# Mutational analysis of a minibinder against a *Pseudoxanthomonas* diphosphokinase

An aspartate offers its negative charge at one edge of a site otherwise rich in leucine, serine and glutamine. The site belongs to 2-amino-4-hydroxy-6-hydroxymethyldihydropteridine diphosphokinase from *Pseudoxanthomonas*, an enzyme of folate biosynthesis, and was the target of a 91-residue minibinder. All structures and effects on binding described here were computed, and none has been tested experimentally.

Target sequence: MSEREAAHYLLLLGSAREDAALRVAQARDGLSSLGQIVAVSEVVSGPSVSPGDPHVYANQALRLASPLARDDLNLALKQLEYQLGRRPGDASCAIDIDLAREYDDAGALRWENPAKLAHRLFLDLAAQVQPERA

Starting binder sequence: NSDEGLSEEERKKRRELALKLAFFGFALRRQKDIDEKKLKEFKEDIEKDPEYKKLIEEELGNIKDPKTFFKKLLEYGKKVIKENIEEKLKQ

Modelled complex:
Amino acid sequence: MSEREAAHYLLLLGSAREDAALRVAQARDGLSSLGQIVAVSEVVSGPSVSPGDPHVYANQALRLASPLARDDLNLALKQLEYQLGRRPGDASCAIDIDLAREYDDAGALRWENPAKLAHRLFLDLAAQVQPERA
Amino acid sequence: NSDEGLSEEERKKRRELALKLAFFGFALRRQKDIDEKKLKEFKEDIEKDPEYKKLIEEELGNIKDPKTFFKKLLEYGKKVIKENIEEKLKQ
């Protein structure tokens, strides 16, 4: 049975914990249960993009080829975040896995959540993993 | 669950098979305009493979109605994804 019609998704991974690079790597490992990781960006460490947040983040983008529809994938990502230790009300972000884009078969943008890409950091990481135009 | 007594390699193969089966269900759900004919063909195609047929019988039972099969397969698929994530994160 083929993985016919796997969609490609832009995911943004982030962690504000002291072992953030390890946590981002663990998120990548868990994502292999939701599809195939076909591209990863560099990991960038730096201050939070959120005003008033004193934490240092490690951030990475990746592109996931997945048979799941966008809504199904988002629910699975919330489950993965919980399994990776994310809890509501935590002072620092254990892990964020944000679904920011969906691409069609030709590599064109099908859908985007602009709030997830409102900062230059995420646009730069997204550019590293976006599909090539056909 | 018939995982008892299986080698580590056999358990891994079974989990991989279950994940592929779950992915077939979610891939069909992603399509629009799914009708009874499509659901019947989907079930028939999967059950042509003896490994999937055996897994389905063991985990879902003998479900003849294609719509009911699809619903139960998606419920099973969510469980399979959760369990596969748990296994991946143990490493």

The starting binder engaged the target through two main helices. On helix 1, F23 lay against target S33, L34, G35, P67 and L68, while F26 rested on target L68 and D72. Binder R29 formed a salt bridge with that aspartate, and binder R30 hydrogen-bonded to the backbone of target E5 and P67. On helix 4, I85 and L89 covered a patch formed by target Q26, L80, Q83 and L84. Each trial introduced mutations into the best binder available at the time, termed the reference.

## Helix 4 and the target's helical face

In trial 1, I34P+K82M+L89I likely made the binder tighter than the starting design. Binder I89 kept the contact with target L84 but gave up those that leucine had made with Q26 and Q83. Binder M82 exchanged a backbone hydrogen bond to target Q83 for packing against A76 and Q79, while the binder's loop position 34 had no stable contact in either form. Binder N84 and I85 also gained contacts with target S33, although a few were lost elsewhere. The gain could not be assigned to any one mutation, and all three entered the reference.

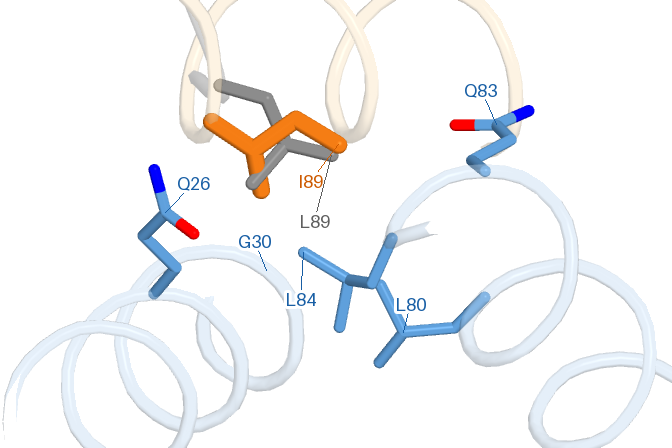
L89I beside target Q26, G30, L80, Q83 and L84, with the old side chain in gray, the new one in orange and target residues in blue. In every panel, a dashed line is a polar contact in that particular model; the text goes by what most predictions agree on, which may be fewer bonds.

In trial 2, N84R left the predicted hold on the target far looser than that of the reference. The asparagine on helix 4 had both touched and hydrogen-bonded to target S33. Arginine still touched the serine but bonded only through backbone, and binder F23 and F26 lost contact with target S33 and D72, respectively. A short amide probably suited this small hydroxyl-bearing residue better than a long, charged side chain.

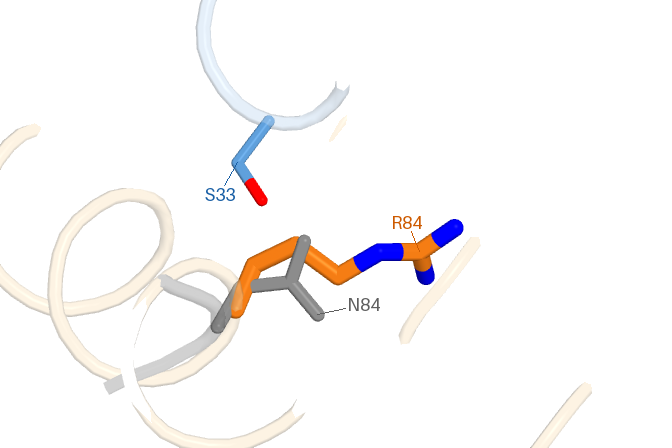
N84R beside target S33.

Trial 3 tested F24K+I81L+I89E, and modelled binding dropped sharply. No reliable bound arrangement emerged, so the new contacts were unknown. In the reference, F24 on helix 1 had rested on target M1, I81 had grazed target S33 and L34, and I89 had lain against target L84. Placing a carboxylate against that leucine was a plausible liability, though its effect was not isolated.

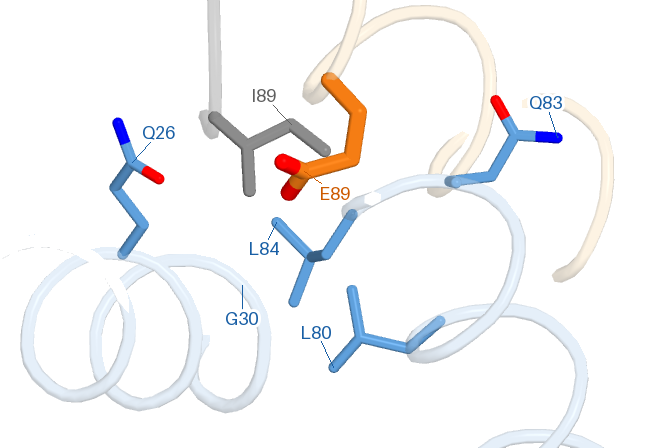
I89E with target Q26, G30, L80, Q83 and L84.

In trial 4, E86R+K88H appeared strongly unfavorable to predicted binding. Binder R86, like the glutamate before it, only brushed target Q83. Binder H88 turned the lysine's glancing contacts into packing against target D29 and a hydrogen bond to S32. However, binder I85 lost its backbone hydrogen bond to target S33 and its contact with L34, suggesting that the local gain came at the expense of how helix 4 was seated.

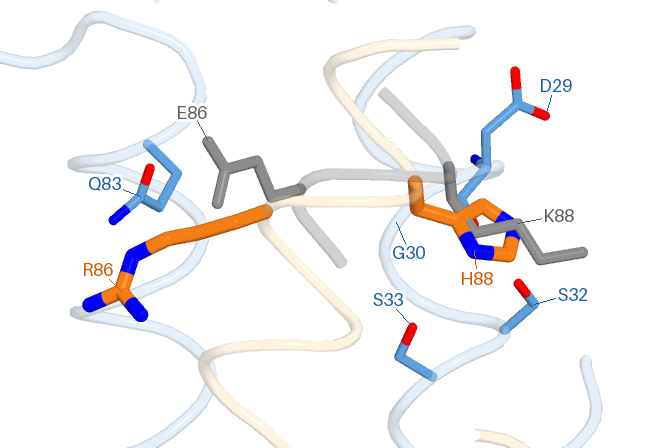
K88H and E86R with target D29, G30, S32, S33 and Q83.

## The charged edge and the glutamine patch

In trial 5, the pair R29E+E86K was predicted to underperform the reference by a wide margin. The salt bridge from binder position 29 to target D72 gave way to two negative charges close together, and binder F26 lost its contact with the same aspartate. Binder K86 did settle against target Q83. Electrostatic repulsion was the most natural explanation, although the lysine may have contributed.

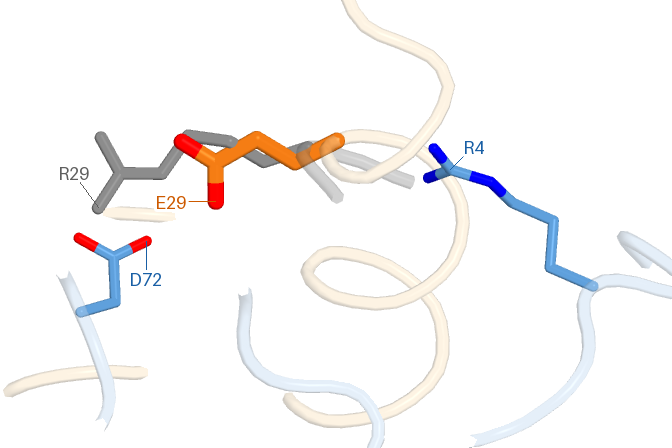
R29E with target R4 and D72.

In trial 6, D35S was predicted to be neutral for binding. Neither aspartate nor serine at this binder loop position made lasting contact with the target, and the only loss was a contact between binder R30 and target A7. The reference kept its aspartate.

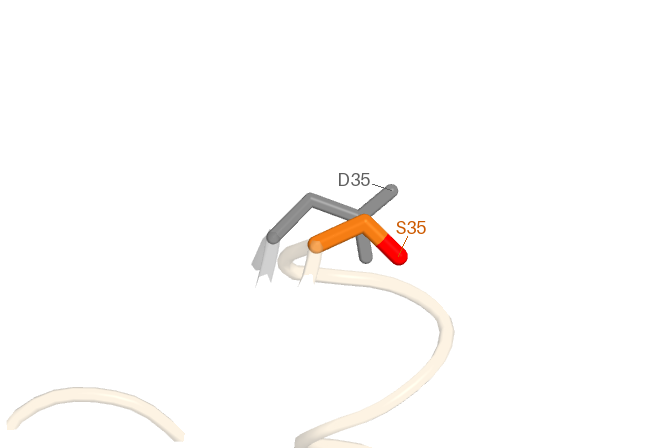
D35S, with no target residue close enough to be drawn.

In trial 7, E86Q likely produced a tighter binder than the reference. Both side chains merely grazed target Q83 from helix 4, so the contacts did not explain the gain. Glutamine preserves the reach of glutamate while removing its charge and adding a hydrogen-bond donor, which may have suited the neutral amide opposite. The mutation was carried forward.

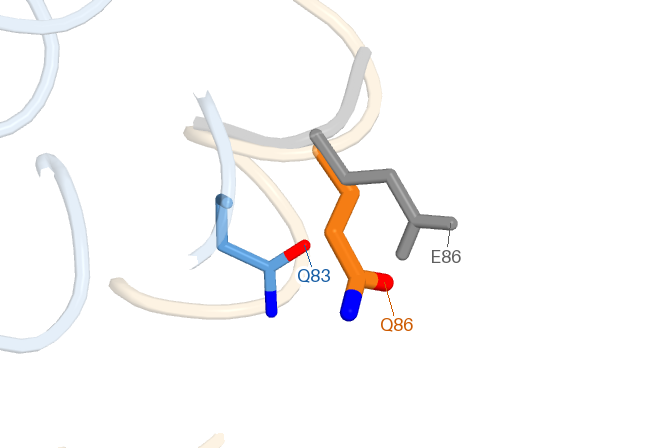
E86Q beside target Q83.

## The target's loops and the rim of the interface

In trial 8, A27K+D35S+K78L left the modelled hold on the target much looser. On helix 1, A27 had only skimmed target E5 and P67, whereas lysine formed a salt bridge with E5. Binder S35 stayed clear of the target, and L78 on helix 4 came into slight contact with target L75, A76 and Q79. Binder I85 gained packing, but F23 lost target S33 and G35. Since D35S alone had been neutral in the previous reference, suspicion fell on the other two mutations.

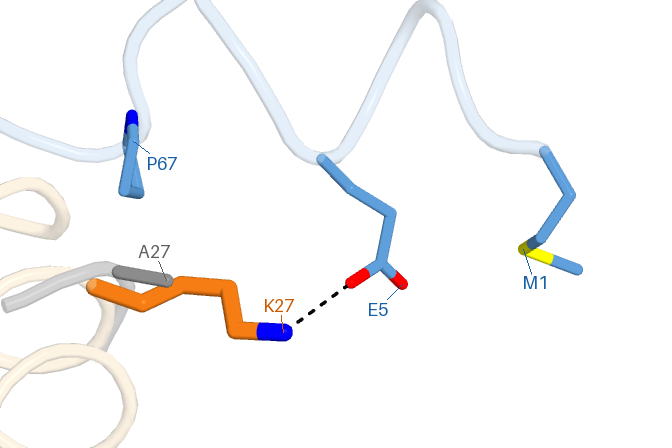
A27K with target M1, E5 and P67.

With L19P+F26Q+Q86L, in trial 9, computed binding fell steeply. The complex could not be modelled with confidence. Proline, which tends to disrupt helices, replaced a helix 1 leucine at the fringe of target S33. The set also removed the aromatic ring that had covered target L68 and D72, along with the binder's amide next to target Q83. Any of these changes could have been responsible.

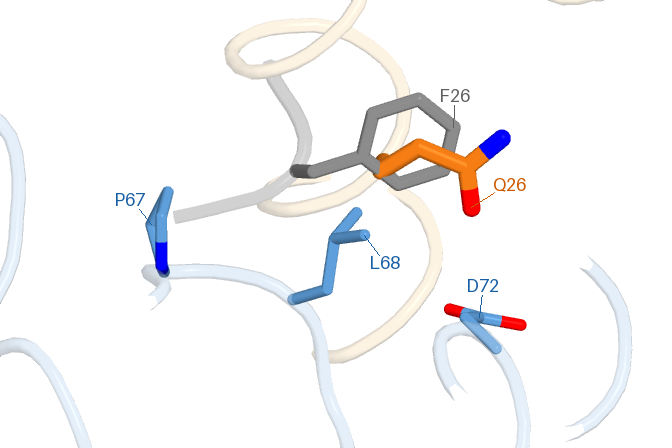
F26Q with target P67, L68 and D72.

In trial 10, F24K+A27K seemed inconsequential for predicted binding. Binder K24 gave up the phenylalanine's contact with target M1, K27 again paired with target E5, and binder R30 lost target A7. Either the contact with M1 and the new salt bridge both mattered little, or their effects cancelled. The reference was unchanged.

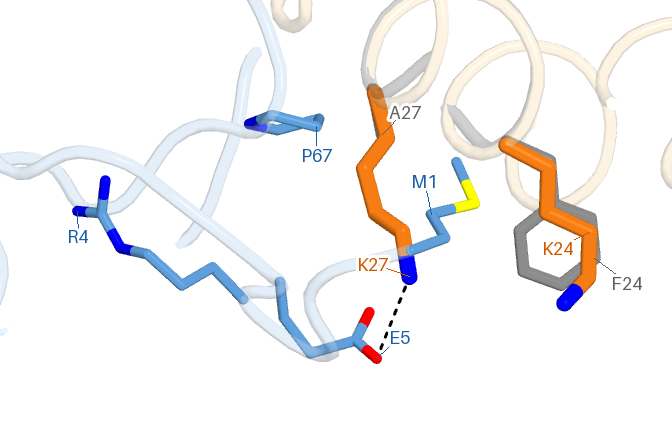
A27K and F24K with target M1, R4, E5 and P67.

In trial 11, K78L was predicted to fall far short of the reference. Neither residue at this helix 4 position made stable contact with the target, and binder I81 and I85 actually gained packing against target L34, G30 and S33. The contacts therefore did not account for the loss, which might have reflected an exposed hydrophobic side chain or the removal of a useful charge. This mutation alone could have explained the result of trial 8.

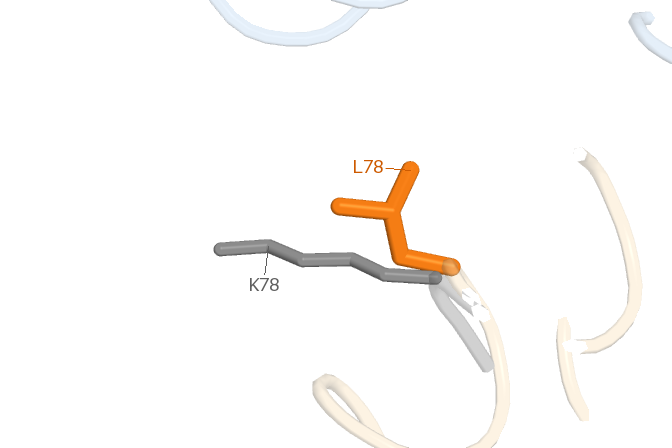
K78L, with no target residue near enough to be shown.

## Side-chain size across the two helices

In trial 12, R29S+Q86N was predicted to be highly detrimental to binding. Both side chains became shorter, and no dependable complex was obtained. Serine could not reproduce the arginine's salt bridge to target D72, and asparagine had less reach toward target Q83. Together with trial 5, this suggested a need for arginine at binder position 29, although position 86 had changed on both occasions.

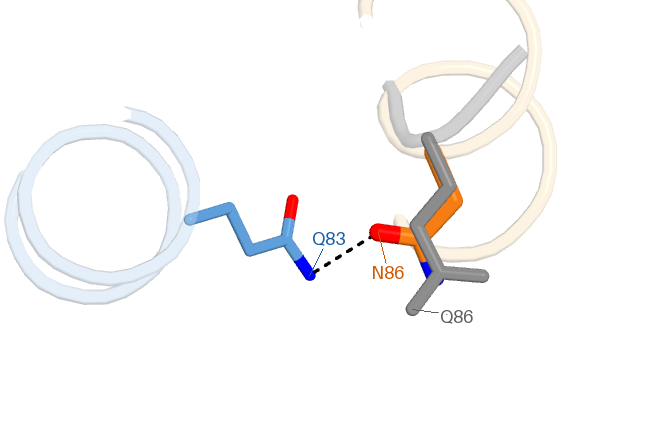
Q86N beside target Q83.

In trial 13, F26L+I89V likely made the binder much looser than the reference. Its placement on the target became uncertain. Binder F26 had covered target L68 and D72, and I89 now lay against both Q83 and L84 in the reference. Both replacements were hydrophobic but smaller, so hydrophobicity alone was probably insufficient at one or both positions.

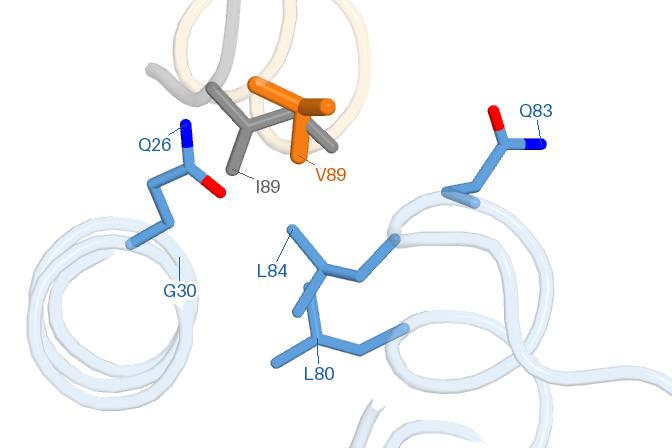
I89V with target Q26, G30, L80, Q83 and L84.

In trial 14, A27K left the predicted hold essentially as it was. The lysine once more formed a salt bridge with target E5, and binder Q86 settled against target Q83, while binder R30 lost target A7. An ion pair at the rim may gain little because both partners are already well solvated in water. Alanine was retained.

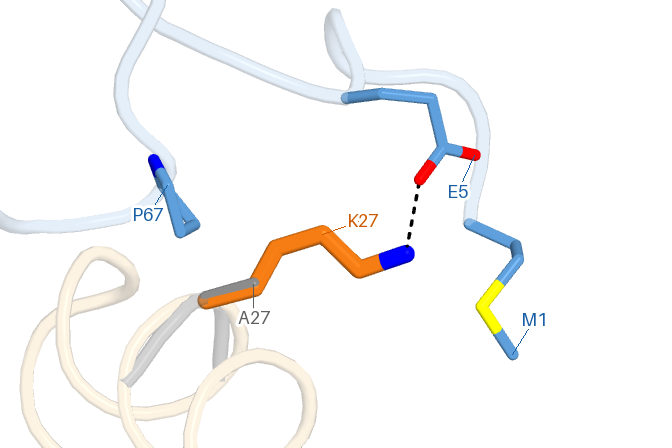
A27K alongside target M1, E5 and P67.

Trial 15 introduced K88S+I89Y, and modelled binding declined markedly. No credible binding mode was found. Binder K88 had only light contacts with target D29, G30, S32 and S33, whereas I89 had packed directly on target Q83 and L84. Tyrosine may have been too bulky there, though losing the positive charge near target D29 could also have mattered.

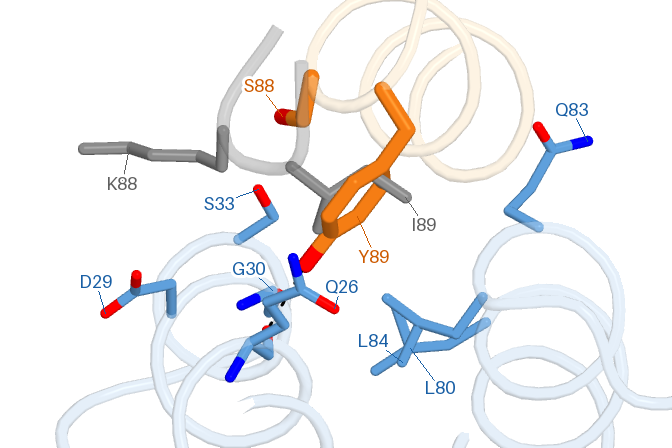
I89Y and K88S with target Q26, D29, G30, S33, L80, Q83 and L84.

In trial 16, F26W+A27L+I85V appeared very unfavorable to predicted binding. The resulting complex was too uncertain to assign contacts. On helix 1, larger side chains replaced those facing target L68 and D72 and skimming E5 and P67. On helix 4, valine shortened a residue that had lightly touched target G30, S33, L34, L80 and Q83. Crowding on one helix and underpacking on the other were both possible.

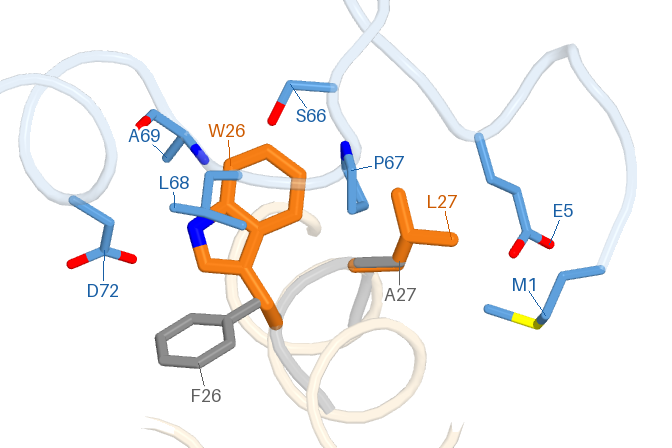
F26W and A27L, with the variant laid onto the earlier design's pose, near target E5, P67, L68 and D72.

In trial 17, the pair F24K+M82K was predicted to outperform the reference. Binder K24 again relinquished target M1. The restored K82 kept the methionine's packing against target Q79 and regained the backbone hydrogen bond to Q83. Binder Q86 now also hydrogen-bonded to target Q83, while L19 and I81 recovered their contacts with target S33 and L34. The denser polar network around target Q83 was a plausible source of the gain, but neither mutation was tested alone. Both were retained.

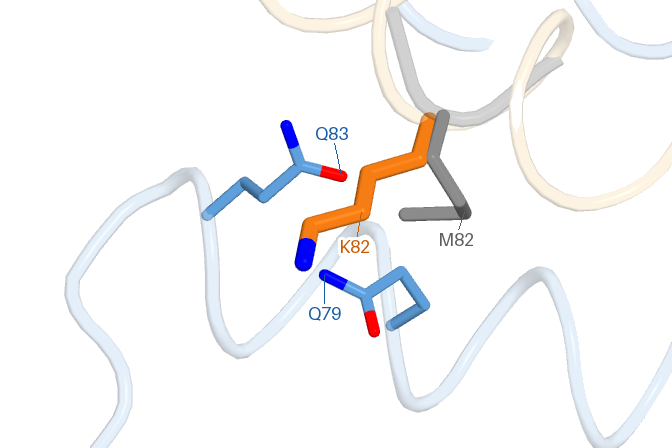
M82K with target Q79 and Q83.

## The interface as a whole

The design from trial 17 was the best overall. It differed from the start by F24K+I34P+E86Q+L89I, had a confidently modelled interface, and was predicted to bind far better.

Final binder sequence: NSDEGLSEEERKKRRELALKLAFKGFALRRQKDPDEKKLKEFKEDIEKDPEYKKLIEEELGNIKDPKTFFKKLLEYGKKVIKENIQEKIKQ

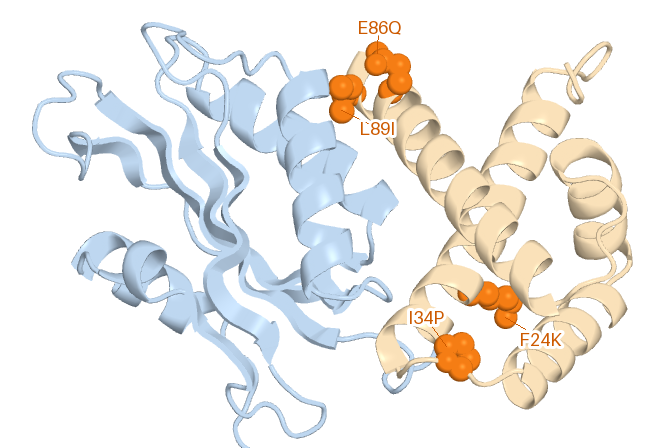
The final complex, with the target in pale blue, the binder in pale orange and side chains that differ from the start as orange spheres.

On binder helix 1, the predictions favored phenylalanine at position 26 over target L68 and arginine at position 29 opposite target D72. Binder F23, spanning the target's S33 region and P67 loop, and R30, bonding to the backbone of target R4, E5 and P67, were extensively engaged but never varied. Packing on target M1 appeared dispensable, and a salt bridge to target E5 brought no clear benefit.

On helix 4, the predictions favored a short amide at position 84 for target S33, and isoleucines at 85 and 89 over target L80, Q83 and L84. Around target Q79 and Q83, they favored lysine at binder position 82 and uncharged glutamine at 86. The clearest mutations to avoid were N84R and K78L, each predicted to be damaging alone. Evidence from combined mutations also argued against removing the positive charge facing target D72, resizing binder F26, or placing a charged, smaller or aromatic side chain at binder position 89.